# Designing a nanobody against a tail assembly chaperone

Target, a tail assembly chaperone: MASFSLDDIRAAAERKYGSTDIEFGGETVRLLNPLRLSKARRDELLAIQDQLGKDEADQAAVMAEAIRCVAESAGAAEKLLKEVGDDLAILAEIFGHYGSSTQAGEASASQG

Starting nanobody, numbered sequentially along the chain: EVQLVESGGGLVQAGGSLRLSCVASGITISDRFIAWYRQPPGNERDWVATIYKKNTFYADSVKGRFTVSRDNAKNTLYLQMNSLEPEDTATYYCWDFFRNIWGQGTLVTVSS

Folding the sequences together gives this model.
């Protein structure tokens, strides 16, 4: 069995599960990789997902709430979301980039 | 258990067309925020397209050539790929953002 230092393990995690950083007005909004989210935040995401099945659900509001849920700082996310407003196209782009920087561990890398 | 299973990949000549399927089980796809991603050989995963309710969103590189749609009766998401180019060669994945669930992928190879 190979031995790994904590620094090596931490470096590997940062490479694989890094945040998605959005630059806005001289600020950086960090969206945390799903595997770096707290249990409470993961539970919130599932609750938000349940709202998606309702016809009267505000699509932009749900997308914005999901972004707030994965953001490292609620304050930084709030400023970004206030600027973006209800623009579904911009919100979708943010999610697109978030998914691109997100990995489901090593499973996706082993697809051959 | 929630699963996403991609299929429909294969070898196709440049200029051709191919339709991918993503079959969901354990969840109902009808109002889910689900996206297609692709990972070219030796490269990082790139966002391709997203569908949420009636709205679809596309990466610049595929807009006008790819179309995402869904068939709720079959609990299936589709990616119609037209005017394929060698640069579209990749393993294609579907992703459920809120549950952070990825499929195992389906390989598309575009040759001249």
């Amino acid at each position: 069995m190979a031995s790994f230092s904590l620094d090596d393990i931490r470096a590997a995690a940062e490479r694989k599960y890094g945040s998605t950083d959005i630059e806005f007005g001289g600020e950086t909004v960090r969206l945390l990789n799903p595997l770096r989210l707290s249990k409470a935040r993961r539970d919130e995401l599932l609750a938000i997902q349940d709202q998606l099945g309702k016809d009267e659900a505000d699509q932009a509001a749900v997308m914005a709430e999901a972004i707030r849920c994965v953001a490292e700082s609620a304050g930084a996310a709030e400023k970004l979301l206030k600027e973006v407003g209800d623009d579904l196209a911009i919100l979708a782009e943010i999610f697109g980039h978030y998914g691109s920087s997100t990995q489901a561990g090593e499973a996706s890398a082993s697809q051959g | 258990e929630v699963q996403l299973v991609e299929s429909g990949g294969g070898l196709v000549q440049a200029g051709g067309s191919l339709r991918l399927s993503c079959v969901a089980s354990g969840i109902t796809i009808s109002d889910r925020f689900i996206a297609w991603y692709r990972q070219p050989p030796g490269n990082e995963r790139d966002w391709v397209a997203t569908i949420y309710k009636k709205n679809t969103f596309y990466a610049d590189s595929v807009k006008g050539r790819f179309t995402v749609s869904r068939d709720n009766a079959k609990n299936t998401l589709y990616l119609q790929m037209n005017s394929l180019e060698p640069e579209d060669t990749a393993t294609y994945y579907c992703w459920d953002f809120f549950r952070n669930i990825w499929g195992q992928g389906t390989l598309v190879t575009v040759s001249s």

Every structure and binding outcome here is a computational prediction, not a measurement.

## Mutant 1

Q: Do the nanobody substitutions Y to F at position 52, D to S at position 96 and F to L at position 97 weaken binding?

A: Yes, predicted binding is far weaker, so the starting design remains the parent sequence, the best so far. Binder Y52, in CDR2, originally rests against target L52, Q59 and M63. In CDR3, D96 grazes target Q49, and F97 sits among target L45, A66, F95 and Y98. The mutant cannot be placed reliably, leaving the cause open.

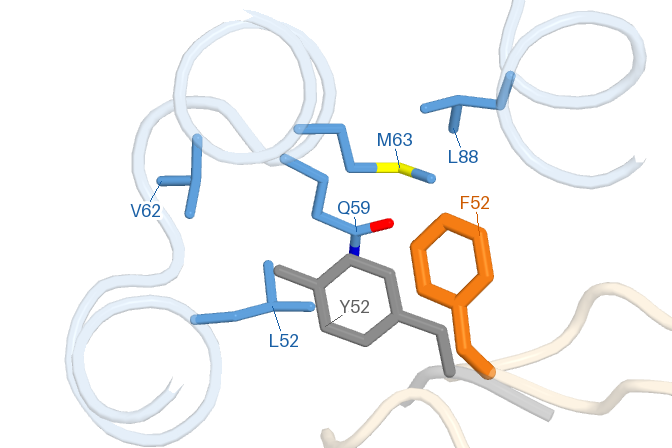
Y to F at position 52, with the old side chain gray, the new one orange, and target residues including L52, Q59 and M63 blue. Only one of the repeated predictions is pictured each time, with dashes for its possible hydrogen bonds; a bond that most other predictions lack is treated as absent in the text.

## Mutant 2

Q: Do Y to H at position 52, F to N at position 97 and R to L at position 99 hurt binding?

A: Yes, severely, according to the prediction. No dependable binding mode emerges. Small, polar asparagine probably suits the hydrophobic surroundings of binder F97 poorly, although the other substitutions may matter too, including the loss of R99's hydrogen bond to target Q49.

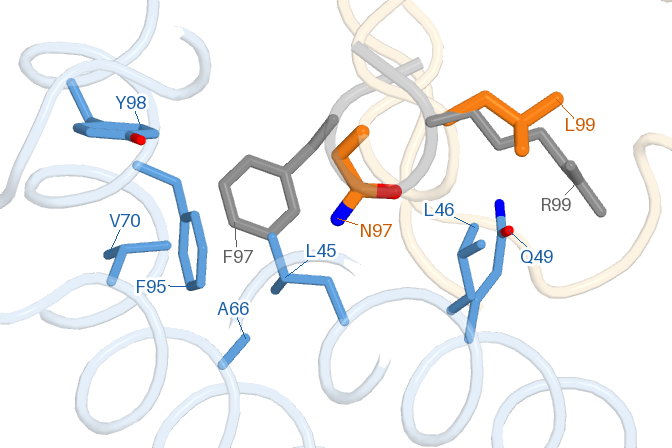
F to N at position 97 and R to L at position 99, overlaid on the parent's pose near target L46, Q49, F95 and Y98.

## Mutant 3

Q: Do D to K at position 31 and Y to F at position 52 give better affinity than the parent sequence has?

A: Yes, better predicted affinity, and both substitutions carry forward. In CDR1, D31 only brushes target L52 and G53, whereas the longer K31 settles against G53. Binder F52 still meets target L52, Q59 and M63, suggesting that the tyrosine hydroxyl is dispensable. Either substitution could supply the gain.

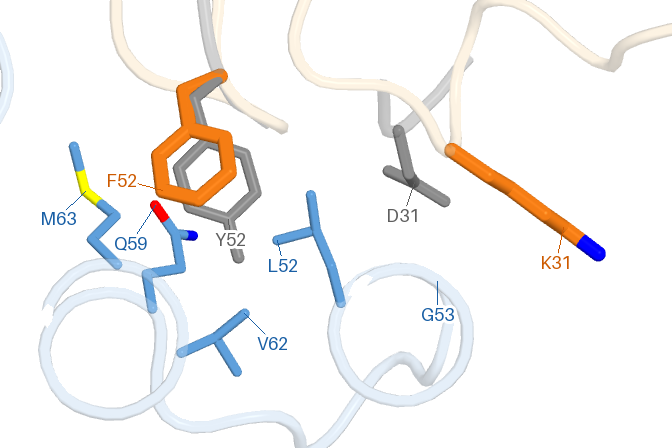
Y to F at position 52 and D to K at position 31, beside target L52, G53, Q59 and M63.

## Mutant 4

Q: After F to W at position 52, D to G at position 96 and F to L at position 98, does binding go down?

A: Yes, predicted binding drops sharply, and the mutant's position is uncertain. The parent's F98, in CDR3, covers target L45, I48, Q49, L52 and A66. Leucine may underfill that patch, but tryptophan could also crowd its neighbors, and glycine could loosen the loop.

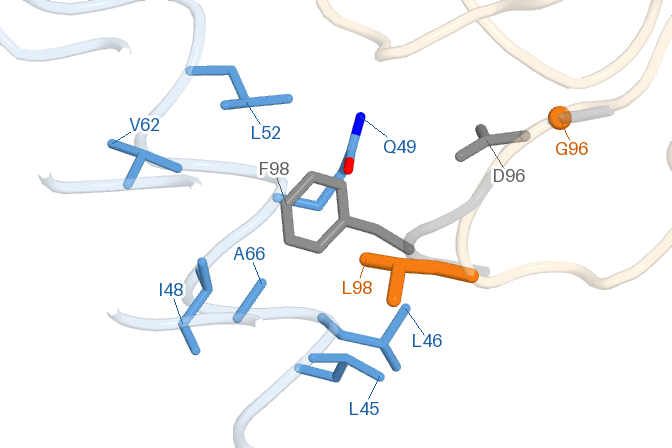
F to L at position 98 and D to G at position 96, near target L45, I48, Q49 and L52.

## Mutant 5

Q: With F to L at position 33, K to L at position 53 and F to I at position 98, is the binder better, worse or equivalent?

A: Far worse, as modelled, with no trustworthy pose. The mutant gives up the F98 ring and CDR1's F33 ring, which lies against target M63 and F95. It also replaces CDR2's K53, which hydrogen-bonds to the backbone of target L52 and K54. These losses cannot be weighed separately.

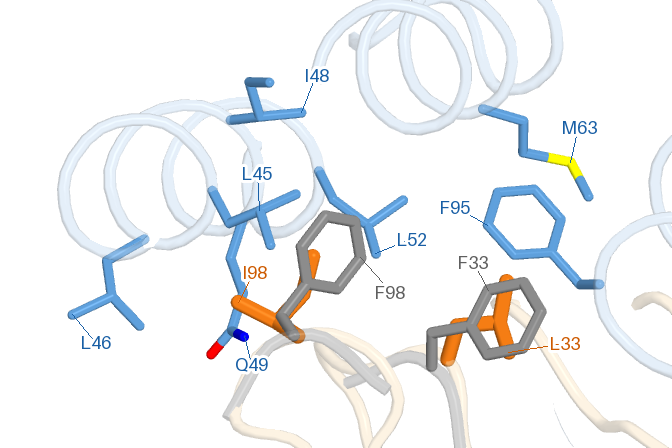
F to I at position 98 and F to L at position 33, overlaid on the parent's pose near target L45, L52, M63 and F95.

## Mutant 6

Q: Do K to G at position 53 and F to L at position 97 make a weaker binder?

A: Yes, it is predicted to be much weaker, and it finds no convincing placement. Glycine removes the lysine side chain that reaches toward target L52 and Q59, while leucine offers less surface to target F95 and Y98. Suspicion falls on leucine, shared with mutant 1, though neither mutant isolates it.

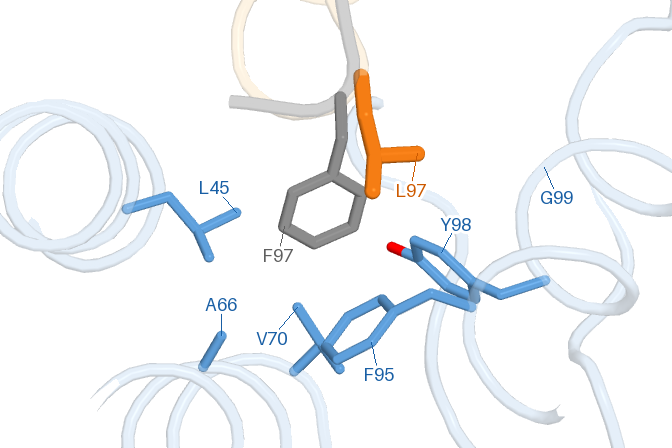
F to L at position 97, among target L45, A66, F95 and Y98.

## Mutant 7

Q: Do F to L at position 97 and R to Y at position 99 hurt binding?

A: Yes, they hurt predicted binding. Binder L97 keeps target F95 and Y98 but loses L45 and A66, suggesting that it cannot span the pocket. Binder Y99 touches target L46, as arginine does. Elsewhere, binder F52 loses contact with target M63.

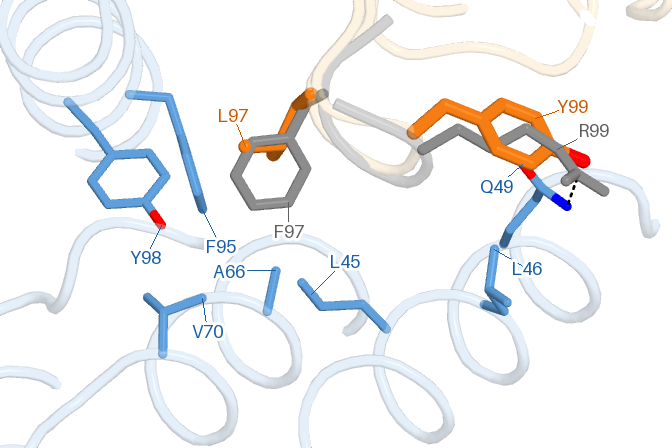
F to L at position 97 and R to Y at position 99, near target L45, L46, F95 and Y98.

## Mutant 8

Q: Do F to Y at position 33 and F to L at position 97 improve on the parent's affinity?

A: No, computed affinity is poorer. Binder Y33 preserves the contacts with target M63 and F95, but L97 retains only target F95. An underfilled pocket is again plausible, though the added hydroxyl may carry its own cost.

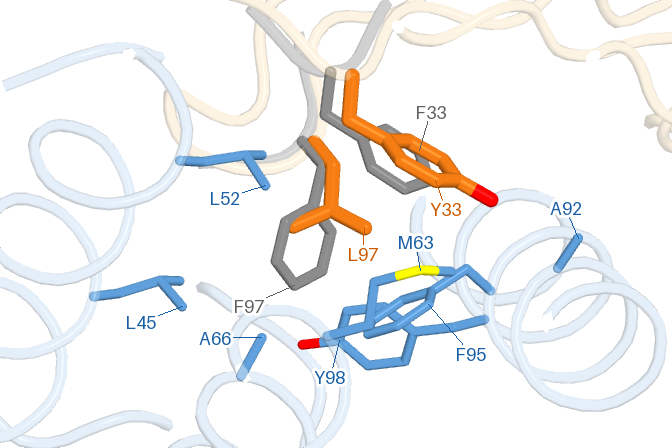
F to L at position 97 and F to Y at position 33, near target M63, A66, F95 and Y98.

## Mutant 9

Q: Does binding fall after R to A at position 32, W to S at position 95 and R to L at position 99?

A: Yes, steeply in the prediction. Binder W95, at the base of CDR3, lies across target Y98 and G99, while serine makes no lasting contact. In CDR1, A32 loses arginine's hydrogen bond to target Q49, although binder L99 keeps target L46. Framework Y37 also loses its hydrogen bonds to the backbone of target F95 and G96, so the large tryptophan may help seat its neighbors.

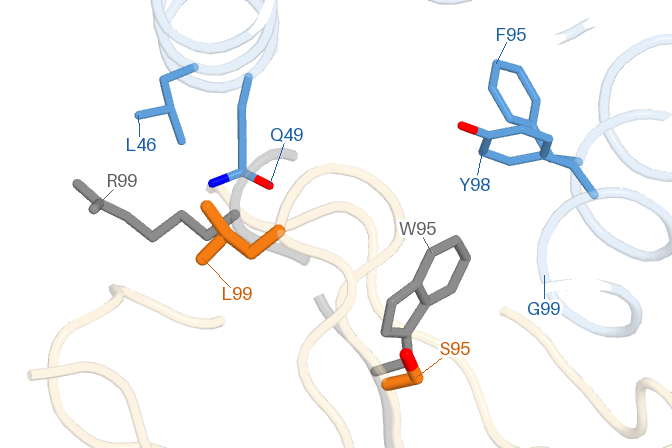
R to L at position 99 and W to S at position 95, near target L46, Y98 and G99.

## Mutant 10

Q: Evaluate F to Y at position 33 with R to Y at position 99: better, worse or equivalent?

A: A worse binder, by prediction. Binder Y33 keeps target F95 but loses M63, Y99 stays against target L46, and W95 parts from target Y98. A hydroxyl may be unwelcome in the nonpolar setting of position 33, but both substitutions remain suspects.

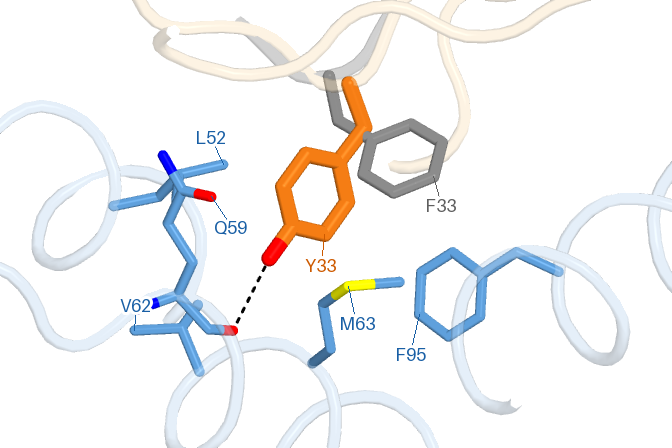
F to Y at position 33, near target L52, M63 and F95.

## Mutant 11

Q: Might R to A at position 32 and F to W at position 98 weaken the binder?

A: Not weaker, just about equivalent in the model, so the parent sequence stays. Binder W98 keeps phenylalanine's contacts and adds target V62, suggesting room for a larger ring. Binder A32 gives up the hydrogen bond to target Q49, while R99 forms one. Gains and losses may cancel.

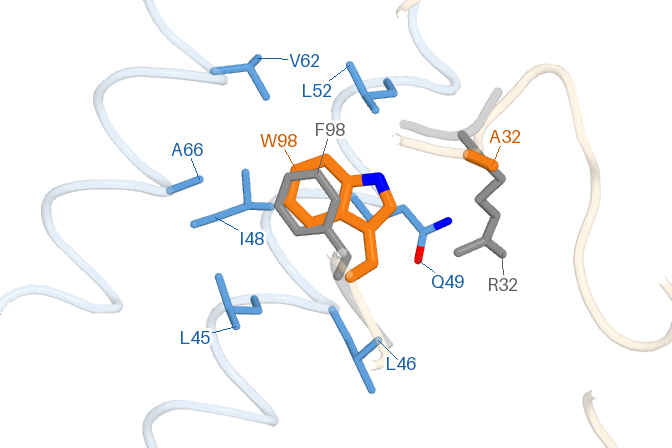
F to W at position 98 and R to A at position 32, beside target L45, Q49, L52 and V62.

## Mutant 12

Q: Do F to Y at position 57, W to K at position 95 and F to Y at position 97 harm binding?

A: Yes, the predicted harm is large, and no reliable complex forms. The parent's F57, in CDR2, rests on target L88, A89 and A92. Each substitution brings a polar or charged group to a largely hydrophobic contact, where shedding water is probably costly.

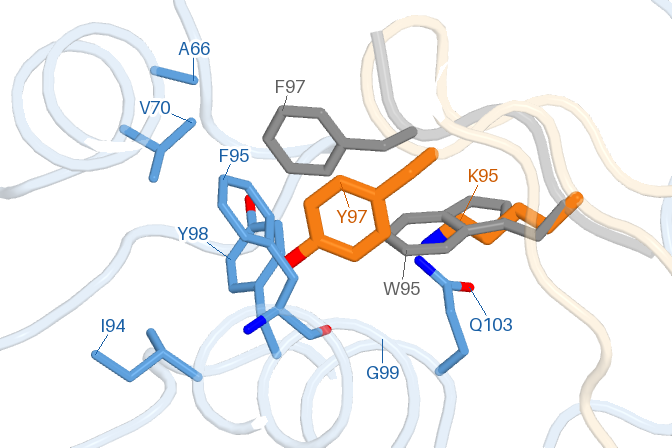
F to Y at position 97 and W to K at position 95, overlaid on the parent's pose near target F95, Y98 and G99.

## Mutant 13

Q: Is affinity better with I to V at position 29, F to Y at position 33 and N to D at position 100?

A: No, expected affinity is far poorer, and the pose is unresolved. Binder I29, in CDR1, has no stable target contact, while N100, in CDR3, touches target P34. Tyrosine at position 33 again accompanies a loss, but the parent's contacts do not explain its size.

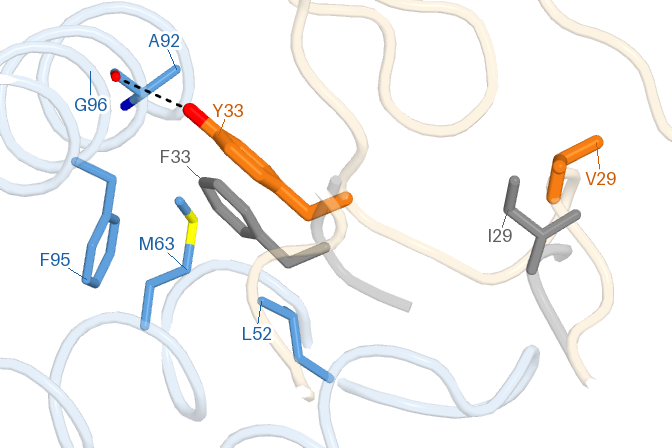
F to Y at position 33 and I to V at position 29, near target M63, A92 and F95.

## Mutant 14

Q: After R to S at position 32, F to L at position 52 and K to G at position 53, does binding go down?

A: No, predicted binding goes up, and this becomes the parent sequence. Binder S32 loses the hydrogen bond to target Q49, binder L52 keeps only target M63, and G53 merely grazes target Q59. Meanwhile, the backbone of binder K31 bonds to target Q49, and F97 reaches target V70. Smaller side chains may let the loops settle differently, though the contacts explain the gain only partly.

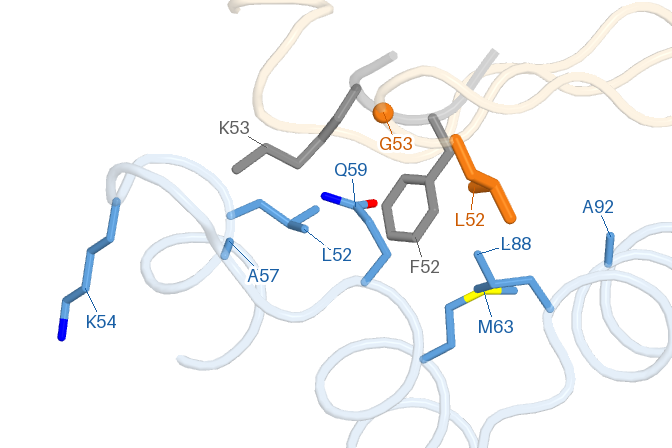
F to L at position 52 and K to G at position 53, near target L52, K54, Q59 and M63.

## Mutant 15

Q: Do F to I at position 97 and R to Y at position 99 leave the binder better, worse or equivalent?

A: Far worse, as computed. Binder I97 holds target F95 and Y98 but loses L45, A66 and V70. Binder Y99 keeps target L46 without arginine's hydrogen bond to Q49. Like leucine, isoleucine seems too short for this pocket.

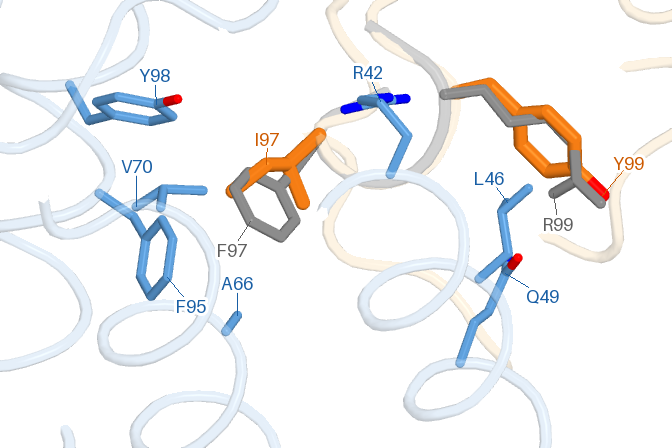
F to I at position 97 and R to Y at position 99, near target L46, Q49, V70 and F95.

## Mutant 16

Q: Is the binder weaker with F to E at position 98, R to Y at position 99 and N to L at position 100?

A: Yes, far weaker in the prediction, with no credible pose. Glutamate would bring a charge against target L45, I48 and L52, a likely penalty. The neighboring substitutions, facing target L46, Q49 and P34, may add to it.

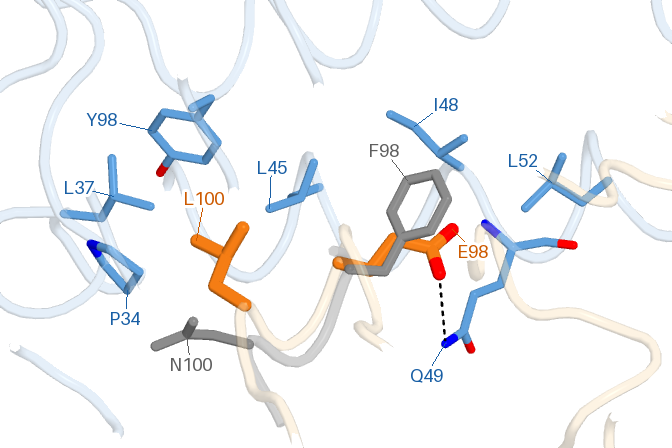
F to E at position 98 and N to L at position 100, near target P34, L45, I48 and L52.

## Mutant 17

Q: Do Y to L at position 58 and F to V at position 98 hurt binding?

A: Yes, they greatly reduce predicted binding. Either residue at CDR2 position 58 only skims target E93. Binder V98 keeps target L45 and Q49 and adds L46, but loses I48 and L52. The backbone bond from binder K31 to target Q49 also disappears. Valine's short reach is the likelier cause.

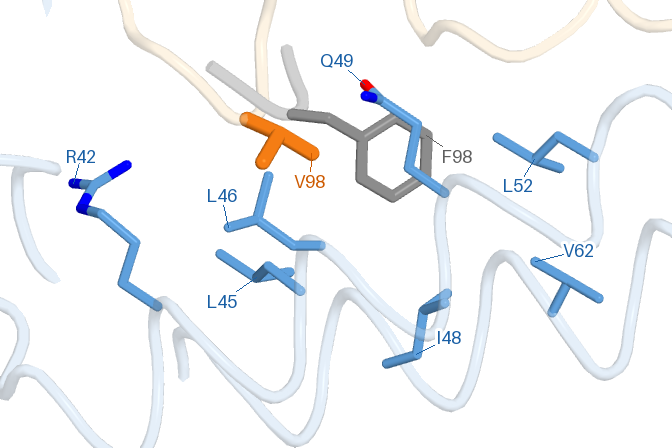
F to V at position 98, near target L45, I48, Q49 and L52.

## The best design

Mutant 14 is the best overall. It differs from the start by D to K at position 31, R to S at position 32, Y to L at position 52 and K to G at position 53. Its predicted binding is far better than the start's, and its modelled interface is moderately confident.

Final sequence: EVQLVESGGGLVQAGGSLRLSCVASGITISKSFIAWYRQPPGNERDWVATILGKNTFYADSVKGRFTVSRDNAKNTLYLQMNSLEPEDTATYYCWDFFRNIWGQGTLVTVSS

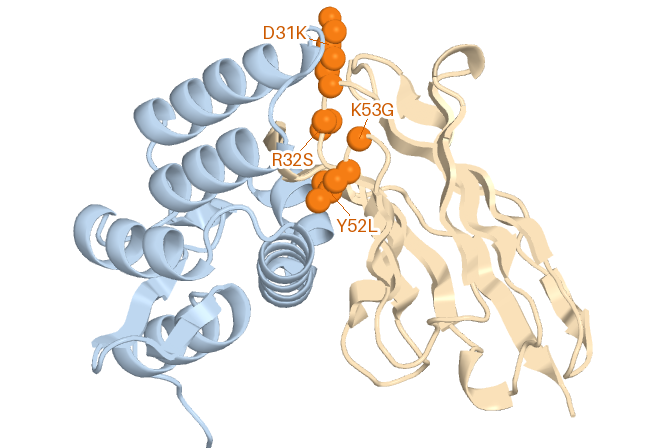
The final complex, with the target pale blue, the binder pale orange and the substituted side chains as orange spheres.

## What this target wants

The predictions favor large hydrophobic rings against the target's helices. Binder F97 spans target L45, A66, V70, F95 and Y98. Binder F98 covers target L45, I48, Q49 and L52, where tryptophan also appears tolerated. Binder W95 lies on target Y98 and G99, F33 meets target L52, V62 and M63, and F57 covers target L88, A89 and A92.

Polar contacts complete the modelled interface. Binder R99 and the K31 backbone hydrogen-bond to target Q49. In the framework, Y37 bonds to the backbone of target F95 and G96, W47 rests against target E93 and G96, and R45 forms a salt bridge with target E106.

The favored combination has lysine at binder position 31, small residues at positions 32 and 53, and leucine at position 52. The predictions argue against shrinking the rings at positions 33, 95, 97 and 98, adding polarity there, or replacing R99 with leucine or tyrosine. Because every mutant combines substitutions, each of these preferences remains an inference.